User: A lone tryptophan marks the site on my target, a RelE/StbE family addiction module toxin from an uncultured archaeon.

Target: MEYQIIWSIKAADQMRSFDRSVAKRIHEKVDQLYQNPERFVEKLVRYPYYRLRVGDYRVILDIKHESVRILILKVGHRSKIYER

Starting minibinder: GPSPDRVLIEVEVDADGNARVKVSPNPKFDAFSVGQVGGRLVARFTVPRAEAEREAAAVRRILAAVPAGATLREVRRALRDLIIDVLLRERRQ

Predicted complex (target, then binder):
């Protein structure tokens, strides 16, 4: 099953705040999720979302199985990603 | 403020390697998506109108440089750097 990956406006804006090399690495790892995303992501315990780890960074995402889409919700350093 | 002056670039590559690049008016939202659907590669992204010709030409150049017989995975990889650059570019008003 092959997913279409959709970046939210928030996640895209957050990517622009990182060094280019970091943002490139994050994007390359996110791109791998189009096939077999379950091999790379962890389900969050208290939230209906998933997490992808990329070095010190985290990607929070939602997997819409019915429409075969992955929604990239936010991205950030592990120390800040869970803050409101 | 004025509506964003952006256009949608849509890239489609079928299982036989036939590629299409379309540029169309954007319905006022930013979207970045890349995936494979029904054995076709589909990528969609928005760019400022002023950059549309340059970006569409870049996509066409990348697709033209892909070796004959390349798989969709190989085509996707070839487009990845362009898609990353578009994703990282500041949105223009």
């Amino acid at each position: 099953m092959e997913y279409q990956i959709i970046w939210s406006i928030k996640a895209a804006d957050q990517m622009r705040s990182f060094d280019r090399s970091v943002a490139k690495r994050i994007h390359e790892k996110v791109d791998q999720l189009y096939q077999n995303p379950e091999r790379f992501v962890e389900k969050l315990v208290r939230y209906p979302y998933y997490r992808l780890r990329v070095g010190d960074y985290r990607v929070i995402l939602d997997i819409k199985h019915e429409s075969v889409r992955i929604l990239i919700l936010k991205v950030g350093h592990r120390s800040k990603i869970y803050e409101r | 403020g004025p509506s964003p002056d952006r256009v949608l670039i849509e890239v489609e590559v079928d299982a036989d390697g036939n590629a299409r690049v379309k540029v169309s008016p954007n319905p006022k939202f930013d979207a970045f998506s890349v995936g494979q659907v029904g054995g076709r590669l589909v990528a969609r992204f928005t760019v400022p109108r002023a950059e549309a010709e340059r970006e569409a030409a870049a996509v066409r150049r990348i697709l033209a440089a892909v070796p004959a017989g390349a798989t969709l995975r190989e085509v996707r990889r070839a487009l990845r750097d362009l898609i990353i650059d578009v994703l990282l570019r500041e949105r223009r008003q």

How do they meet?

Expert: Nothing here is measured: structures and outcomes alike are computed predictions. A binder strand pairs with the target's backbone at Trp7. Alongside, a binder helix lays Ile84, Leu87 and Leu88 against the target's helix, flanked by salt bridges to target Arg20 and Asp31.

User: Does the L72Y/L88F variant lose affinity for the target?

Expert: Yes, it is predicted to lose affinity. Binder Leu72 has no lasting contact, while Leu88 rests against target Met15 and Ala23. The variant has no reliable placement, so neither edit can be singled out.

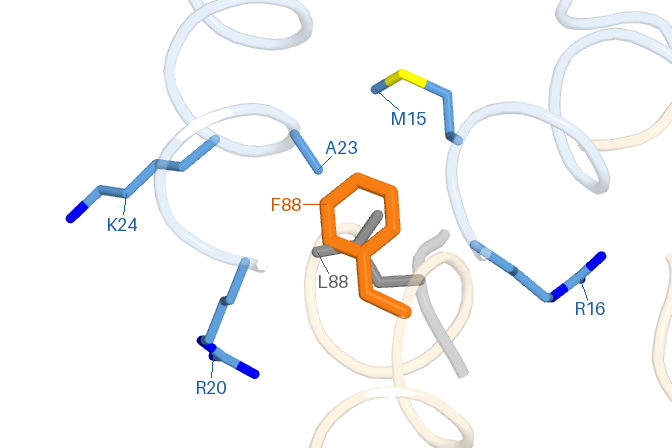
L88F near target Met15, Arg20 and Ala23, with the old side chain gray, the new one orange and target residues blue. Only one of the repeated predictions is pictured each time, with dashes for its possible hydrogen bonds; some don't hold up in repeat predictions, and the text doesn't count them.

User: Is the S33Q/E90D variant a stronger binder?

Expert: No, it's predicted to be weaker. Ser33, on the binder's strand, hydrogen-bonds to target Gln4, and loop residue Glu90 grazes target Arg16. A longer glutamine might spoil that hydrogen bond, but the new geometry is uncertain.

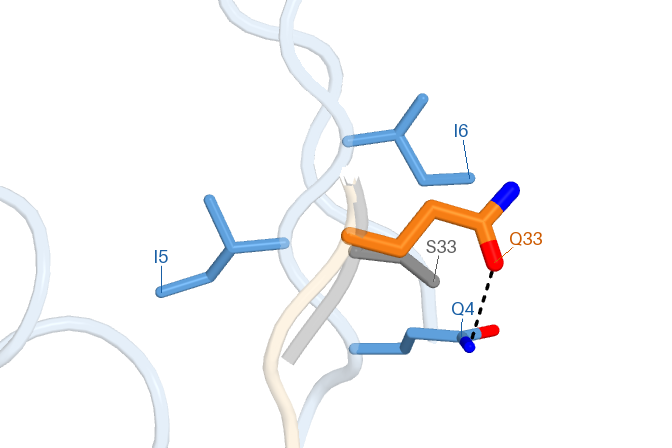
S33Q beside target Gln4, Ile5 and Ile6.

User: Would D81N/R91F be a gain or a loss for binding?

Expert: A predicted loss. Binder Asp81, on the helix, only brushes target Lys24, as loop residue Arg91 does target Ile9, Asp13 and Arg16. These faint contacts don't explain the result, and the variant can't be placed with confidence.

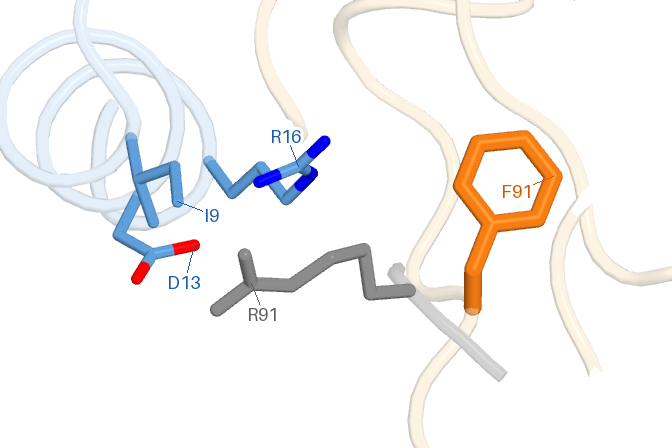
R91F with target Ile9, Asp13 and Arg16.

User: Would R80I/L87R tighten or loosen the grip?

Expert: Loosen it, by prediction, leaving no dependable pose. On the binder's helix, Arg80 forms a salt bridge with target Asp31, and Leu87 nestles among target Trp7, Ala12 and His27. Losing the bridge or pushing a charge into that pocket could each hurt.

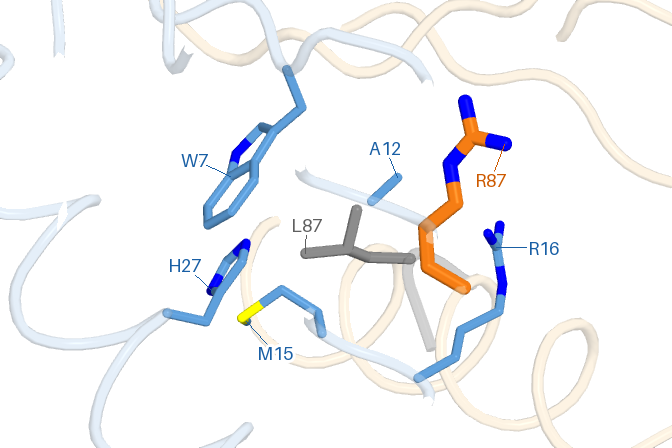
L87R, overlaid on the earlier design's pose, among target Trp7, Ala12 and His27.

User: What's L88T/R91E likely to do to binding?

Expert: Likely diminish it. Threonine offers less nonpolar surface than binder Leu88 presents to target Met15 and Ala23, and the loop edit reverses a peripheral charge. Either may matter, as the variant's position is unresolved. The starting design remains the incumbent.

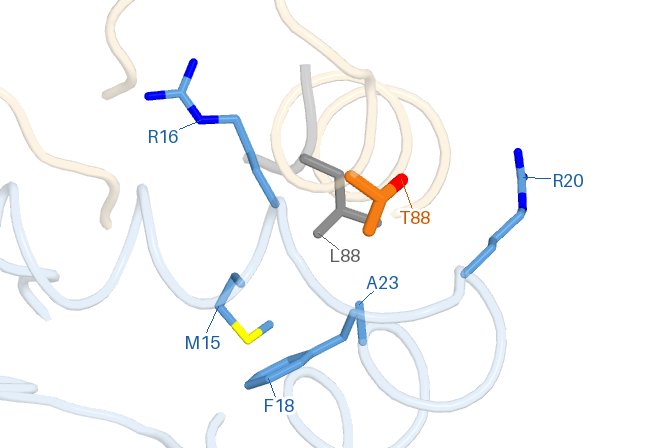
L88T near target Met15, Arg20 and Ala23.

User: Does the F29N/F32Y variant lose affinity?

Expert: No, it gains predicted affinity and becomes the incumbent. Binder Tyr32 keeps phenylalanine's backbone pairing and ring contact with target Trp7, and now also touches and hydrogen-bonds to target His27. Binder Gly35 and Val42 add backbone hydrogen bonds to target Gln4. The new hydroxyl is a plausible cause, though the loop edit at 29, off the interface before and after, may contribute.

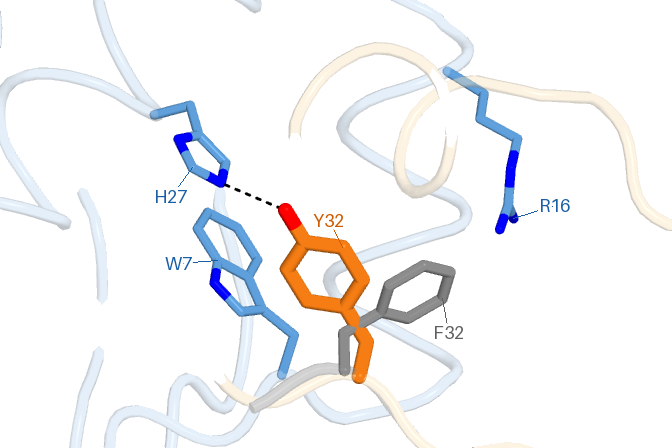
F32Y with target Trp7, Arg16 and His27.

User: Is the G38Q/I84Q variant a stronger binder?

Expert: No, it's predicted to be far weaker, with no trustworthy pose. Binder Ile84 lies against target Lys24 and His27, while loop residue Gly38 skims target Glu2. A polar amide may suit the helix contact poorly, or the loop may need glycine's flexibility.

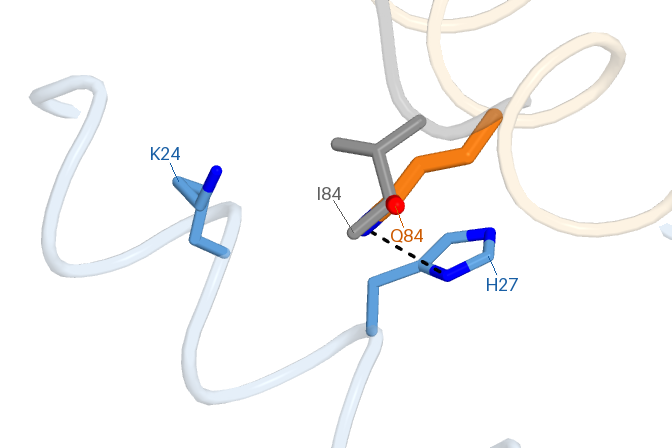
I84Q beside target Lys24 and His27.

User: Would L88F alone be a gain or a loss?

Expert: A large predicted loss. Binder Leu88 fits against target Met15, Arg20 and Ala23, and with phenylalanine no convincing complex emerges. Both are hydrophobic, so the ring's bulk or shape is probably the trouble, at least in this incumbent.

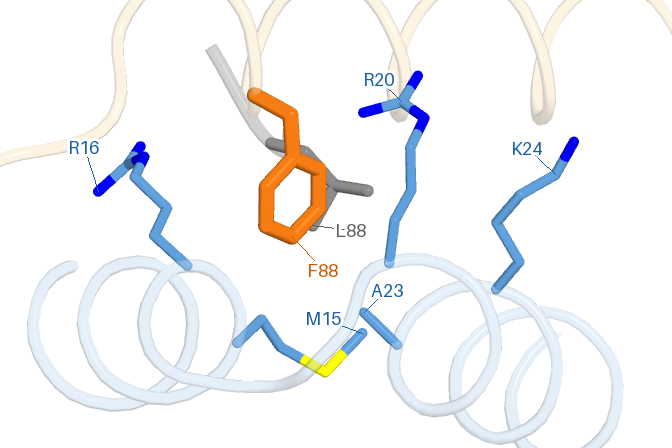
L88F, superposed on the earlier design's pose, near target Met15, Arg20 and Ala23.

User: Would S33P/R91P tighten or loosen the grip?

Expert: Loosen it greatly, the prediction says, and the pose becomes uncertain. Binder Ser33 hydrogen-bonds to target Gln4 and touches Ile6; binder Arg91 sits against the like-charged target Arg16. Proline removes serine's hydroxyl and may distort the pairing strand, although the loop proline could also be costly.

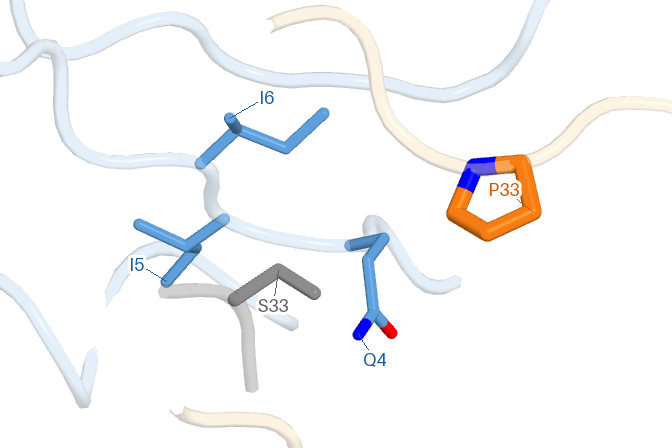
S33P, laid onto the earlier design's pose, beside target Gln4, Ile5 and Ile6.

User: What's I84L likely to do to binding?

Expert: Likely enhance it greatly, making this the incumbent. Binder Leu84 meets target Lys24 and His27, just as isoleucine does. Nearby, binder Arg80 gains packing against target His27 and Asp31, while Tyr32 loses its packing on that histidine, and the Gly35 and Val42 bonds to target Gln4 disappear. Moving the side chain's branch away from the backbone may let the helix seat better, though the contacts alone don't explain so large a gain.

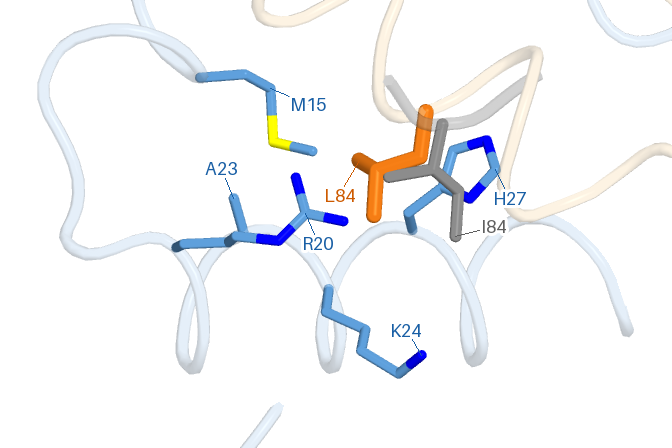
I84L among target Ala23, Lys24 and His27.

User: Does the D30F/L72Y variant lose affinity?

Expert: No, it gains affinity in the prediction, and both edits carry forward. In the binder's loop, Asp30 touches target Ile9, whereas Phe30 leans on target Ile6, a natural hydrophobic partner. On the helix, Tyr72 reaches target Glu2 with a hydrogen bond that leucine cannot make. Binder Ala31 also pairs with target Trp7, and Tyr32 regains target His27, though Asp81 loses a salt bridge to target Lys24. The credit can't be divided.

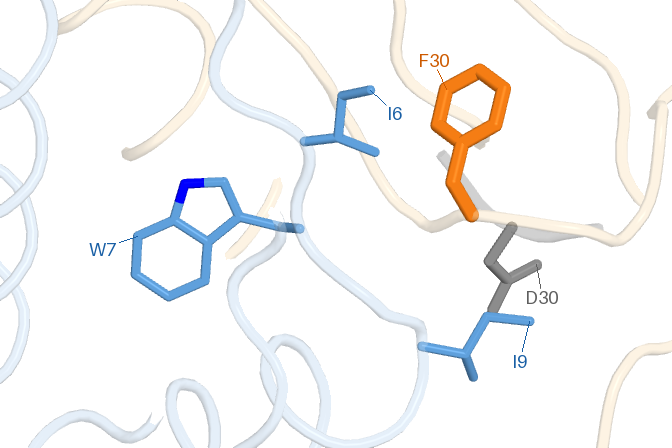
D30F, with the old binder laid onto the new pose, near target Ile6, Trp7 and Ile9.

User: Is the V13I/D81S variant a stronger binder?

Expert: No, it's modelled as far weaker. Binder position 13, on the first strand, stays off the interface. Ser81 removes a negative charge near target Glu28, which ought to help, and makes no stable contact. Binder Tyr72 loses its hydrogen bond to target Glu2, and packing on target Ile9 and Ala12 thins, suggesting an indirect effect.

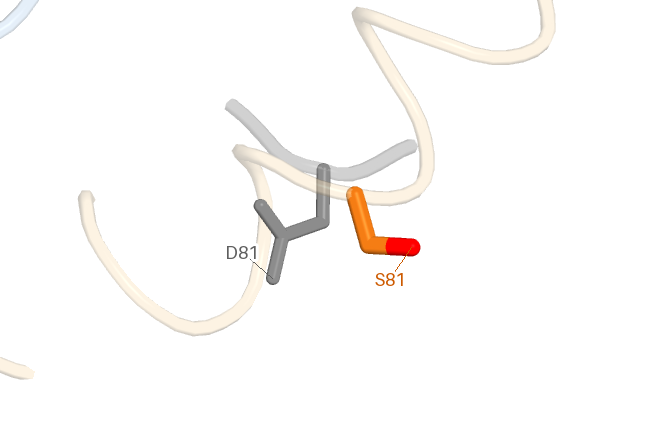
D81S, with no target residue close enough to draw.

User: Would R73P/L88F be a gain or a loss?

Expert: Neither one, as predicted, so the incumbent stays. Pro73, in the binder's helix, gives up arginine's hydrogen bond to target Gln35. Binder Phe88 touches target Arg20 and Ala23, as leucine does. The edits adopted since its solo round may make room for the ring, or proline may offset its cost.

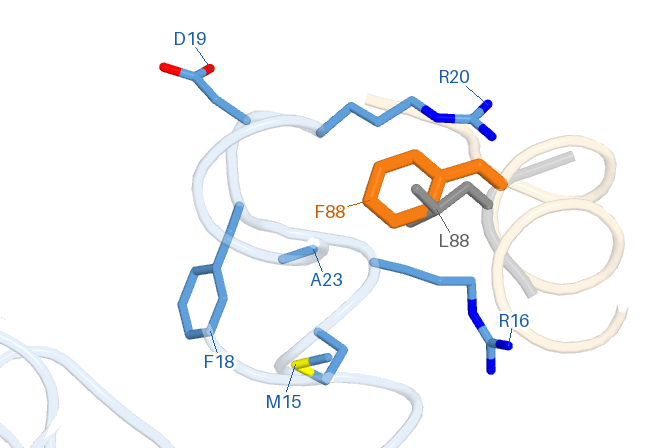
L88F with target Met15, Asp19, Arg20 and Ala23.

User: Would E90W tighten or loosen the grip?

Expert: Neither, likely, and it isn't kept. Binder Glu90, in a loop, forms a salt bridge with target Arg16; tryptophan keeps the contact without the charge pairing. That bridge seems dispensable, or the ring compensates for it.

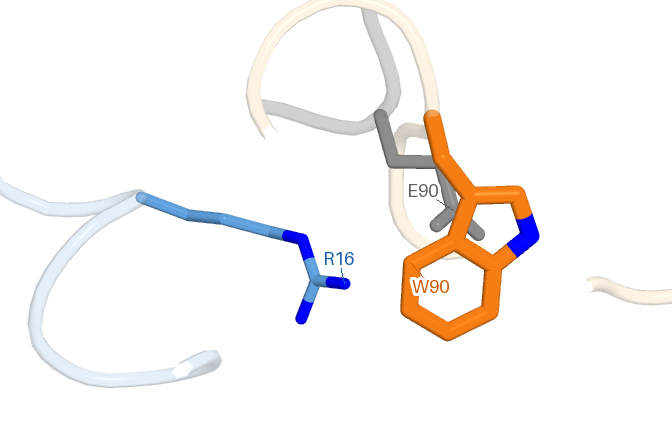
E90W beside target Arg16.

User: What's F30V/L88F likely to do to binding?

Expert: Likely diminish it. Binder Val30 loses phenylalanine's contact with target Ile6, while Phe88 keeps target Arg20 and Ala23 and adds Asp19. Valine's shorter reach is a reasonable suspect, but this round doesn't isolate it.

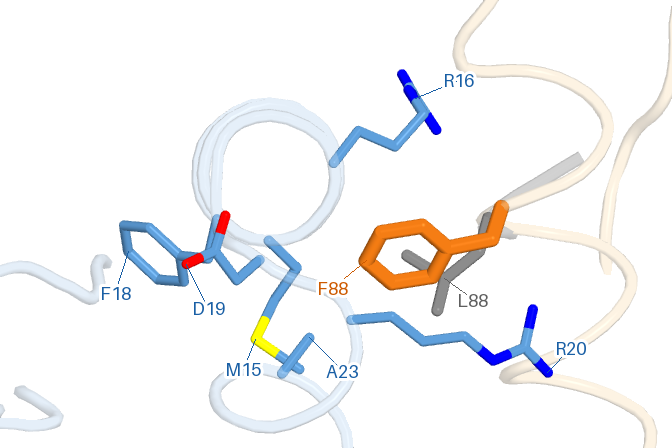
L88F near target Asp19, Arg20 and Ala23.

User: Does the K28G/R73P variant lose affinity?

Expert: No, it gains predicted affinity and becomes the incumbent. Binder loop position 28 only grazes target Ile9 either way, and Pro73 again drops the bond to target Gln35. Binder Arg80 picks up packing on target Glu28, and Ile83 on target His27, while Leu87 leaves target Met15. The edited residues' contacts don't explain the gain; a backbone adjustment might.

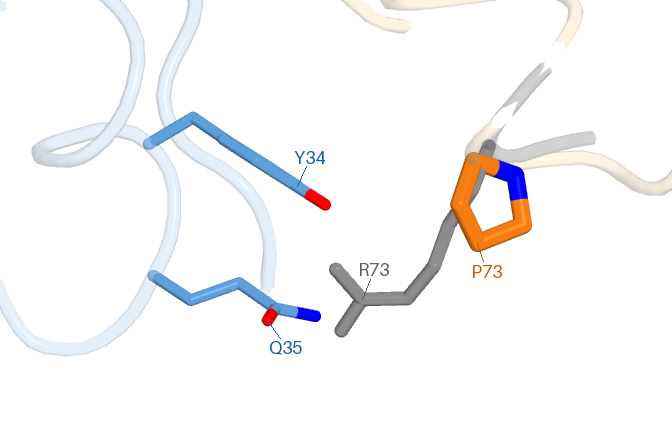
R73P near target Tyr34 and Gln35.

User: Which design is best overall?

Expert: This incumbent, carrying K28G/F29N/D30F/F32Y/L72Y/R73P/I84L. It is predicted to bind far better than the start, with a confidently modelled interface.

Final sequence: GPSPDRVLIEVEVDADGNARVKVSPNPGNFAYSVGQVGGRLVARFTVPRAEAEREAAAVRRILAAVPAGATYPEVRRALRDLILDVLLRERRQ

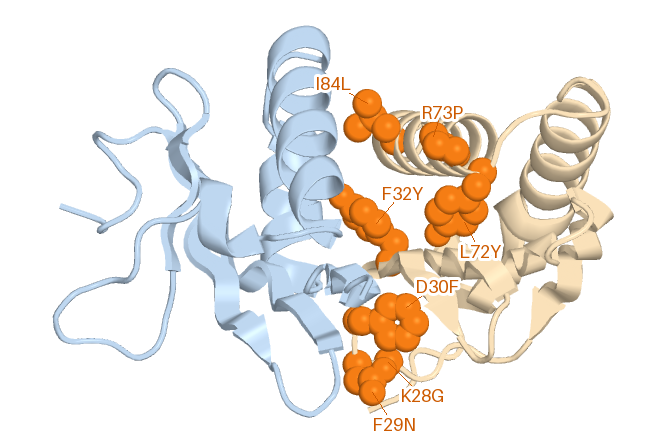
The final complex, target pale blue and binder pale orange, with side chains that differ from the start as orange spheres.

User: What does this target want from a binder?

Expert: The predictions favor a strand and a helix working together. Binder Ala31, Tyr32 and Val34 pair with the backbone of target Trp7 and Ile5. Aromatics surround that pairing: binder Tyr32 against target Trp7 and His27, Phe30 on target Ile6, and Tyr72 bonding to target Glu2, though each arrives with a second edit.

On the helix, they favor leucines at binder 84, 87 and 88, covering target Ala12, Ala23 and their neighbors, with Leu84 the clearest single gain. Complementary charges border them, as binder Arg76, Arg80 and Asp85 meet target Asp31, Glu28 and Arg20, respectively.

Paired edits argue against polar replacements at those three leucine positions, glutamine or proline at binder 33, and removing Asp81. Phenylalanine at binder 88 is at best tolerated, depending on the surrounding design.